# Mutations in a helical minibinder against D,D-heptose 1,7-bisphosphate phosphatase

The target was bacterial D,D-heptose 1,7-bisphosphate phosphatase: MSKAVFLDRDGTLNAAVIRDERPYPPATPGELELIDGVADACAELTGAGFKLVCITNQPDIARGTQERATVDAINARLLELLALDEIVVCPHDDADDCPCRKPRPGMILDSAERLGIDLARSVTVGDRWRDVDAGHGAGTRTVFIDRGYAEQQPAAQPDLTVSDLKESIPWILASTL

The starting design was a 68-residue minibinder: MTPAQDYARRVSYLLDFMEEVRAKYRNAMANSSDREERRRIRRIFLRVMRYASRELRLNQRLLREALQ

This is the structural model for those sequences.
């Protein structure tokens, strides 16, 4: 079975749009900007034998505030820029009571089944409390990118807290010793 | 946090982390006699240390520049 890094999209791989101390997705593929050092960080993880799976809540689809086609176009752009093995989208809002919307672990669990991933050897990285709690609930180790958003803290204690993805790379790589 | 404070934090973290990795490496090598497993452990160690060393040097330089 393979090891993986599960990665949030907005605020982890690409820059989020910050309004009122809260993150929002880019509005178009043209607004997609990788965070500094992300491409190199992903290449290091791939070179170390990790599968890379992006897991993203996109409730704007359910809310009608962003089209599914736009989300797909942003994700296609991201796949052009990064050698990700998979991007998994939850298009639901809380009211849909789905198993996939983080902090529920459904996207992680389903990806692990499809790709033959050993979750105990895997890491979840994200900039939101939902990411940490989804990863913890799935049985991965967790990395929290603390950007100081005006939101609740993770309920589960993250295994590492950093300021960006690239800061986590030595720790993730060393986990294979 | 100022840029200088962030660079200093990253330098301090990397120095402590690299010492922890050296200790983990020594223990893993002491507990392994299989040739392929020892090569795997060494390859991982060198990859970790190369990445961490590059980040350490970058942040040390940025810290010095920020304090000028």
């Amino acid at each position: 079975m393979s090891k993986a890094v599960f990665l949030d999209r907005d605020g982890t791989l690409n820059a989020a749009v910050i309004r009122d101390e809260r993150p929002y997705p880019p509005a178009t593929p043209g607004e997609l900007e990788l965070i500094d050092g992300v491409a190199d960080a992903c290449a290091e993880l791939t070179g170390a034998g990790f599968k890379l799976v992006c897991i993203t809540n996109q409730p704007d689809i359910a809310r009608g505030t962003q089209e599914r086609a736009t989300v797909d176009a942003i994700n296609a752009r991201l796949l052009e820029l990064l050698a990700l093995d998979e991007i998994v989208v939850c298009p639901h809002d809380d009211a849909d009571d789905c198993p996939c919307r983080k902090p529920r672990p459904g996207m992680i669990l389903d990806s692990a089944e499809r790709l033959g991933i050993d979750l105990a050897r895997s890491v979840t990285v994200g900039d939101r409390w939902r990411d940490v709690d989804a990863g913890h609930g799935a049985g991965t180790r967790t990395v929290f990118i603390d950007r100081g958003y005006a939101e609740q803290q993770p309920a589960a204690q993250p295994d590492l807290t950093v300021s960006d993805l690239k800061e986590s790379i030595p720790w993730i790589l060393a986990s294979t010793l | 946090m100022t840029p200088a404070q962030d660079y200093a934090r990253r330098v301090s973290y990397l120095l402590d982390f690299m010492e922890e990795v050296r200790a983990k490496y020594r223990n893993a090598m002491a507990n392994s006699s299989d040739r392929e497993e020892r090569r795997r452990i060494r390859r991982i160690f060198l990859r970790v240390m190369r990445y961490a060393s590059r980040e350490l040097r970058l942040n040390q330089r940025l810290l010095r520049e920020a304090l000028q």

The site centred on a target helix bearing a nonpolar patch of Ile169, Pro170, Trp171, Leu173 and Ala174, over which lay binder Phe17, Val48, Tyr51 and Ala52. Acidic residues bordered the patch: binder Arg9 paired with target Glu167, binder Arg10 with target Asp164, and binder Arg47 with target Glu44. All structures, and all judgements of whether binding rose, fell or held, were computed rather than measured.

1. With Arg47Lys, the predicted affinity fell below that of the starting design. Lysine kept the salt bridge to target Glu44 and the packing against Leu173, but lost arginine's hydrogen bond to the backbone of target Gly47 and its contact with target Ala48. The broader guanidinium group probably served more partners than a single amine could. The starting sequence remained the working design.

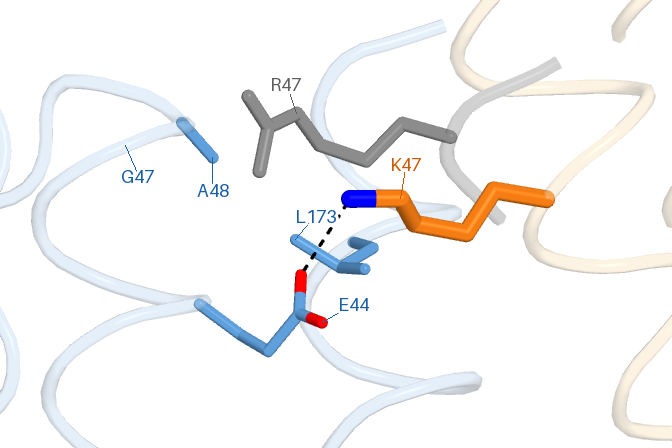
Arg47Lys is shown with the old side chain in gray, the new one in orange, and target Glu44, Gly47, Ala48 and Leu173 in blue. These views use one predicted model apiece and draw its polar contacts as dashes; some don't hold up in repeat predictions, and the text doesn't count them.

2. The Phe17Thr + Tyr51Met + Glu55Met variant, set against the working design, was a stronger predicted binder. Met55 lay against target Lys166 and Pro170, where glutamate had only grazed Lys166. Met51 preserved tyrosine's packing without its hydrogen bond. Thr17 covered less of the patch than phenylalanine, while binder Tyr13 gained contacts with target Glu167 and Trp171. Added nonpolar contact at position 55 may have helped, but no mutation was tested alone. All three were carried forward.

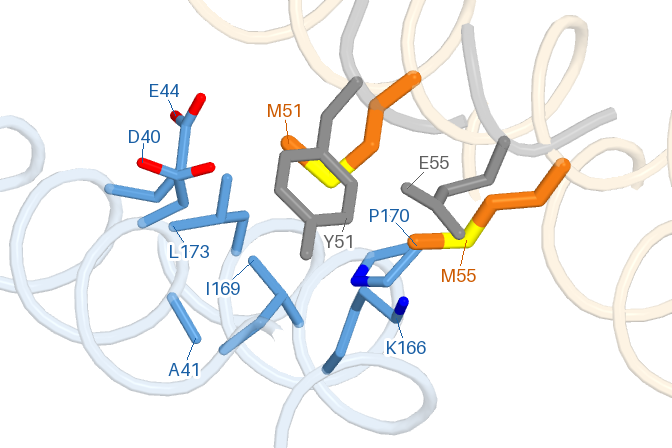
Tyr51Met and Glu55Met are shown with target Glu44, Lys166, Ile169 and Pro170.

3. For Val48Trp, the prediction was greatly impaired binding. Valine had sat against target Pro170 and Leu173, in the middle of the interface, and the variant could not be placed reliably on the target. The indole ring was probably too large for this space. The mutation was dropped.

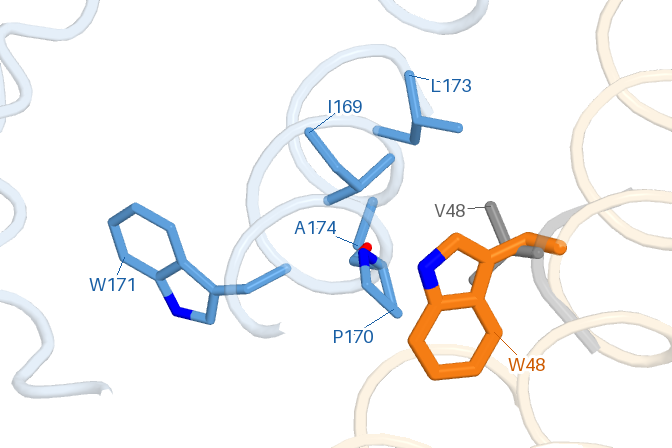
Val48Trp is overlaid on the earlier pose, with target Pro170, Leu173 and Ala174.

4. When the binder carried Val48Ala, its computed affinity rose. Alanine touched only target Pro170, and the binder shifted. Its Arg9 left target Ser163 and Glu167 for a salt bridge and a backbone hydrogen bond with target Asp146, while its Arg10 gained contact with Ser163. A smaller central residue may have let the helices settle more favorably. Ala48 joined the working design.

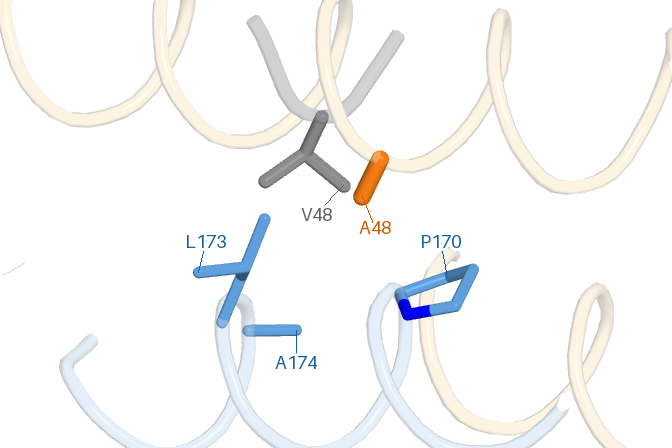
Val48Ala is shown with target Pro170, Leu173 and Ala174.

5. For this binder, Arg10Lys + Tyr25Trp + Ala28Tyr was predicted to hinder binding severely. Arg10 had bridged target Asp164 and Glu167, whereas lysine paired only with Glu167. Binder Arg9 and Tyr13 also lost their bonds to target Asp146. The new rings at 25 and 28 found little or nothing to touch. The disturbed polar network was a plausible cause, and the design was set aside.

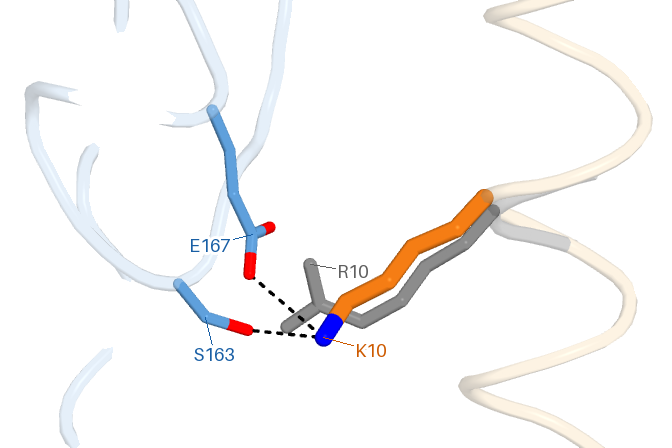
Arg10Lys is shown with target Ser163 and Glu167, the old binder overlaid on the new pose.

6. Once Arg9Asn + Arg40Asn + Ala48Leu was introduced, the modelled interaction weakened sharply, and no dependable complex emerged. The mutations removed the charge that paired with target Asp146, replaced an arginine skimming target Thr176 and Leu177, and added bulk over target Pro170. Crowding at 48 would fit the tryptophan result, although the effects could not be separated. None was kept.

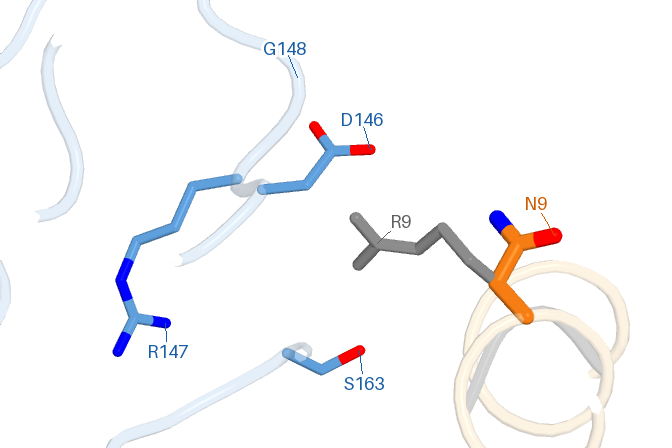
Arg9Asn is overlaid on the earlier pose, with target Asp146, Arg147, Gly148 and Ser163.

7. With Glu20Asp + Met51Glu + Asn59Leu, predicted affinity fell steeply, and the binder's placement became uncertain. Its Glu20 had rested on target Trp171, its Met51 on target Glu44 and Ile169, and its Asn59 had scarcely reached target Glu167. A carboxylate at 51, facing an acid and a hydrocarbon, was a likely liability, though it was not isolated. The working design stood.

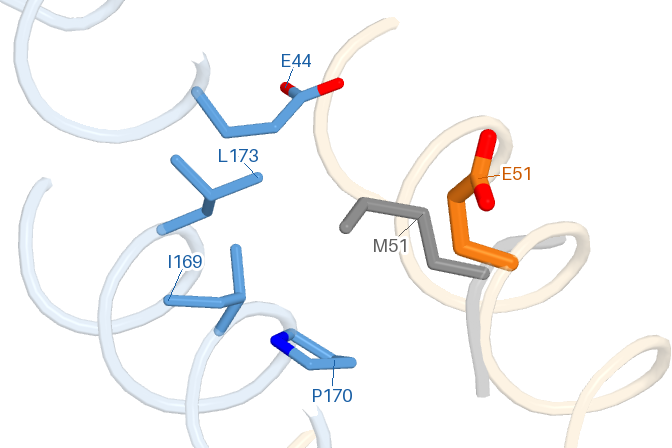
Met51Glu is overlaid on the earlier pose, with target Glu44, Ile169, Pro170 and Leu173.

8. The Tyr13Lys + Lys24Tyr + Arg47Tyr variant was predicted to bind about as well as the working design. Tyr24 replaced a like-charge approach to target Arg141 with a hydrogen bond. Tyr47 exchanged the salt bridge to target Glu44 for a hydrogen bond and added packing, while Lys13 lost hold of target Asp146. Gains and losses may have cancelled, and the variant was not adopted.

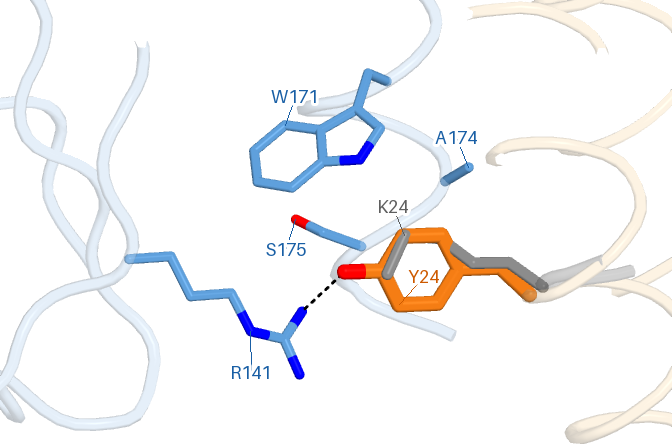
Lys24Tyr is shown with target Arg141, Trp171, Ala174 and Ser175.

9. For Ala52Val, the calculation gave essentially unaltered binding. Both side chains lay against target Pro170, and valine found no further partner. Position 52 apparently had room for a branched residue without profiting from it, so alanine stayed.

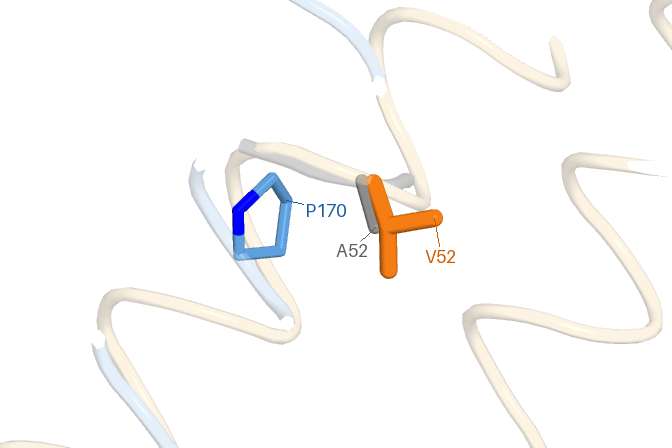
Ala52Val is shown with target Pro170.

10. When the binder carried Tyr25Leu, its expected affinity dropped greatly, and no trustworthy arrangement on the target was found. Tyrosine had only brushed target Leu177, so the contacts did not explain the loss. The ring might instead have supported the binder's own fold. Tyr25 was retained.

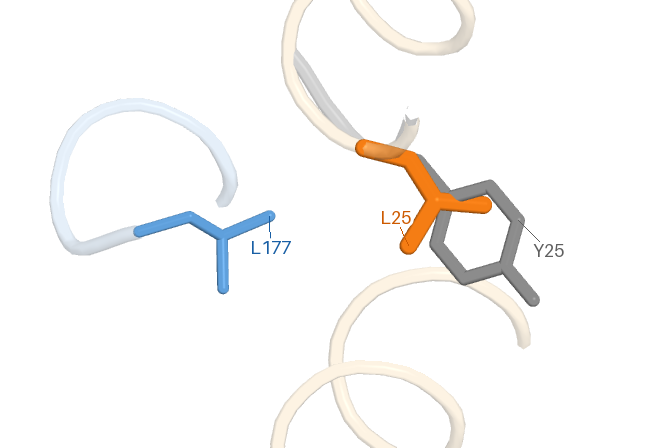
Tyr25Leu is overlaid on the earlier pose, with target Leu177.

11. For this binder, Arg9Gln + Val21Tyr + Arg40Met strongly hindered predicted binding, leaving no well-defined complex. Glutamine could not reproduce arginine's salt bridge to target Asp146, and tyrosine may have been too large where valine had fitted against target Pro170 and Ala174. Binder Arg40 had made only marginal contact. The cause remained unresolved, and all three were discarded.

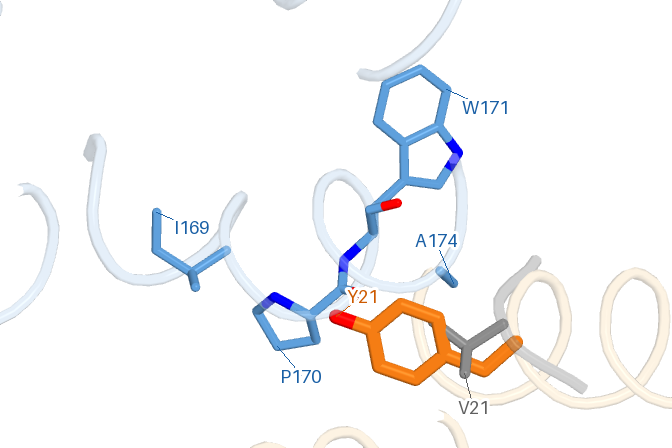
Val21Tyr is overlaid on the earlier pose, with target Ile169, Pro170, Trp171 and Ala174.

12. Once Arg10Glu + Tyr13Glu + Val21Ala was introduced, the computed interaction became far weaker. The binder took a different pose, in which none of the three positions held a steady contact. Two new carboxylates, at positions that had faced target Asp146, Asp164 and Glu167, probably caused repulsion, while alanine offered less surface to target Pro170 and Ala174. The working design was unchanged.

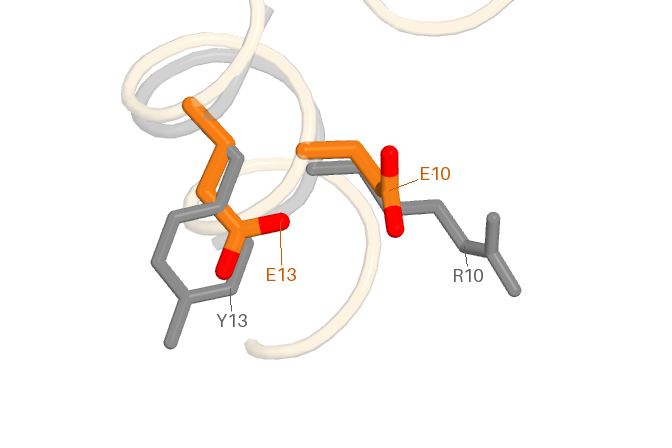
Tyr13Glu and Arg10Glu are shown with the old binder overlaid on the new pose and no target residue drawn.

13. With Leu14Ile, predicted affinity stayed about where it was. Each isomer leaned on target Glu167, suggesting that this contact was indifferent to where the side chain branched. Leucine was kept.

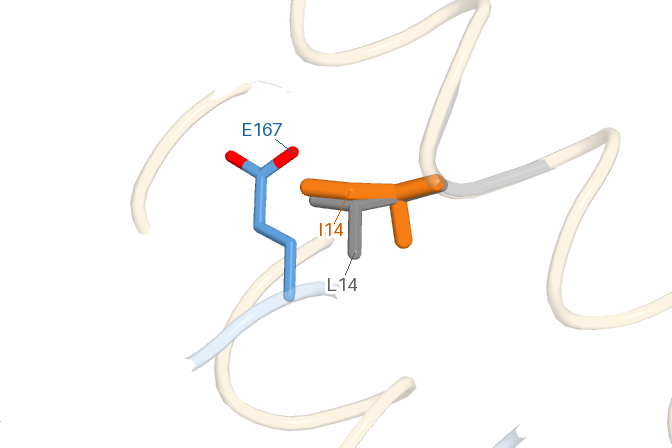
Leu14Ile is shown with target Glu167.

14. The Glu20Leu + Ile44Leu + Ala48Ile variant, compared with the working design, was a weaker predicted binder. Leu20 hardly reached target Trp171, and Leu44 traded target Leu173 for Thr176. Ile48 touched more than alanine had, adding target Leu173 and Leu177, but the binder shifted and its Arg9 returned from target Asp146 to Ser163 and Glu167. This echoed the arrangement with Val48, suggesting that bulk here displaced the binder, though the other mutations may have contributed. None was carried forward.

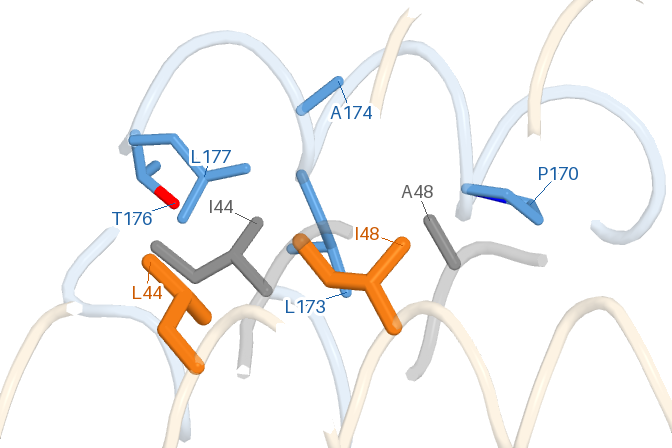
Ile44Leu and Ala48Ile are shown with target Pro170, Leu173, Thr176 and Leu177.

15. For Ile44Gln, the prediction was severely impaired binding. Isoleucine had nestled against target Leu173 and Leu177, whereas glutamine met only Thr176. The pose moved, and binder Arg9 again lost target Asp146. A polar amide was presumably a poor partner for the two leucines, and Ile44 stayed.

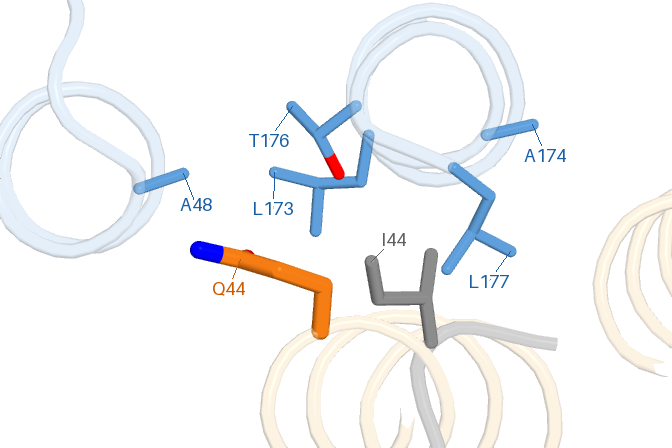
Ile44Gln is shown with target Ala48, Leu173, Thr176 and Leu177.

16. When the binder carried Gln5Glu + Glu20Phe + Ala23Ser, its modelled affinity held roughly steady. Positions 5 and 23 made no lasting target contact before or after. Phe20 extended the packing from target Trp171 to Ala174 and Ser175, but binder Lys24 lost Trp171 and binder Leu14 lost target Glu167. Contact seemed to have been redistributed to no net benefit, and the working design stood.

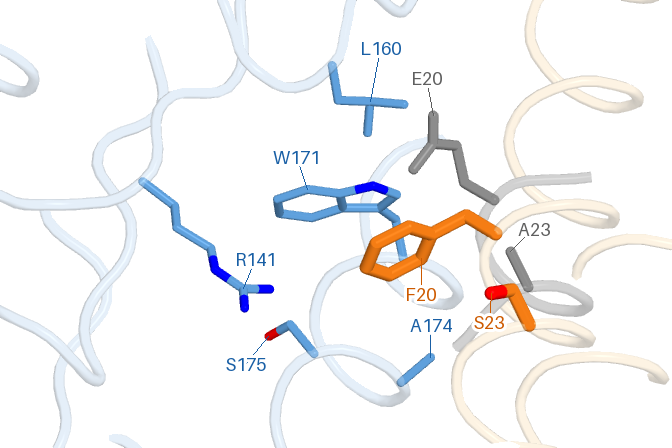
Glu20Phe and Ala23Ser are shown with target Arg141, Trp171, Ala174 and Ser175.

17. For this binder, Arg10Lys + Glu20Asp + Arg40Met was computed to hinder binding. Lys10 kept target Glu167 but lost Asp164, the shorter Asp20 only grazed target Trp171, and Met40 had no stable partner. The binder shifted and its bonds to target Asp146 broke. Design 5 had lost the same bonds, which cast suspicion on the shared Arg10Lys without isolating it. The variant was not kept.

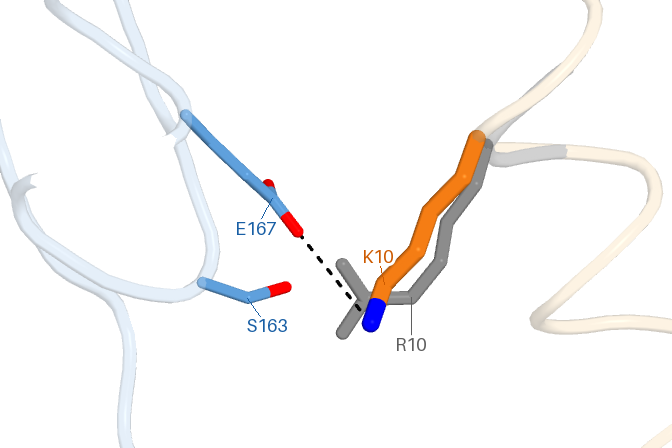
Arg10Lys appears beside target Ser163 and Glu167, with the old binder superposed on the new pose.

18. Once Leu14Lys + Arg47His + Met51Phe was introduced, the predicted interaction weakened greatly. Lys14 gained a salt bridge to target Glu167, but His47 made only a hydrogen bond to target Glu44 where arginine had formed an ion pair. Phe51 also left Glu44, lying against target Ile169 and Pro170. A looser hold on Glu44 may have mattered, although the contacts did not fully explain so large a loss. The design was set aside.

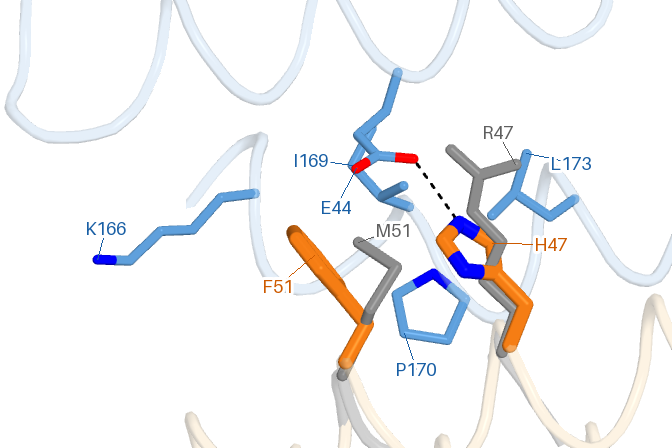
Met51Phe and Arg47His are shown with target Glu44, Ile169, Pro170 and Leu173.

The best overall was design 4, which carried Phe17Thr + Val48Ala + Tyr51Met + Glu55Met and was predicted to bind far better than the start: MTPAQDYARRVSYLLDTMEEVRAKYRNAMANSSDREERRRIRRIFLRAMRMASRMLRLNQRLLREALQ

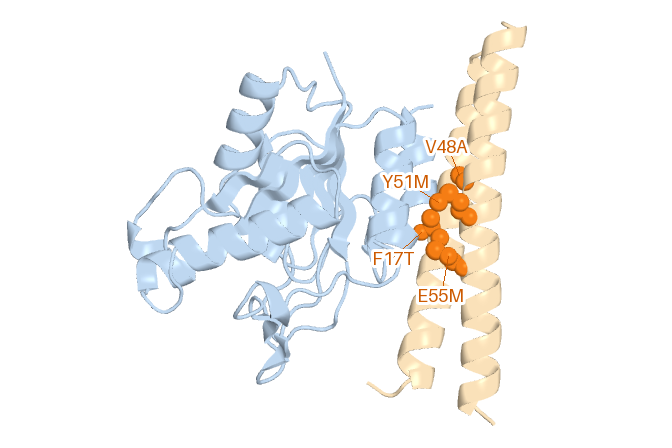
The final complex is shown with the target in pale blue, the binder in pale orange and the side chains that differ from the start as orange spheres.

Against this target, the predictions favored a closely fitted nonpolar surface around target Pro170. On the binder, that meant a small residue at 48, best alanine among those tried, and a hydrophobic one at 44, where isoleucine met target Leu173 and Leu177. Binder Val21, Met51 and Met55 completed the surface, though the methionines were supported only as a group with Thr17. Position 52 accepted alanine or valine.

At the acidic border, the predictions favored binder arginines: Arg9 for target Asp146, Arg10 for target Asp164 and Glu167, and Arg47 for target Glu44. Only position 47 was tested alone, and there even lysine fell short. Binder position 14 tolerated isoleucine, and positions 20 and 24 took aromatic rings within combinations that were neutral overall.

The changes to avoid were bulk at binder position 48, a polar residue at 44 and leucine in place of Tyr25, despite that tyrosine's slight contact. On the less certain evidence of combined mutations, the predictions also disfavored acidic residues at 10, 13 or 51 and a large ring at 21.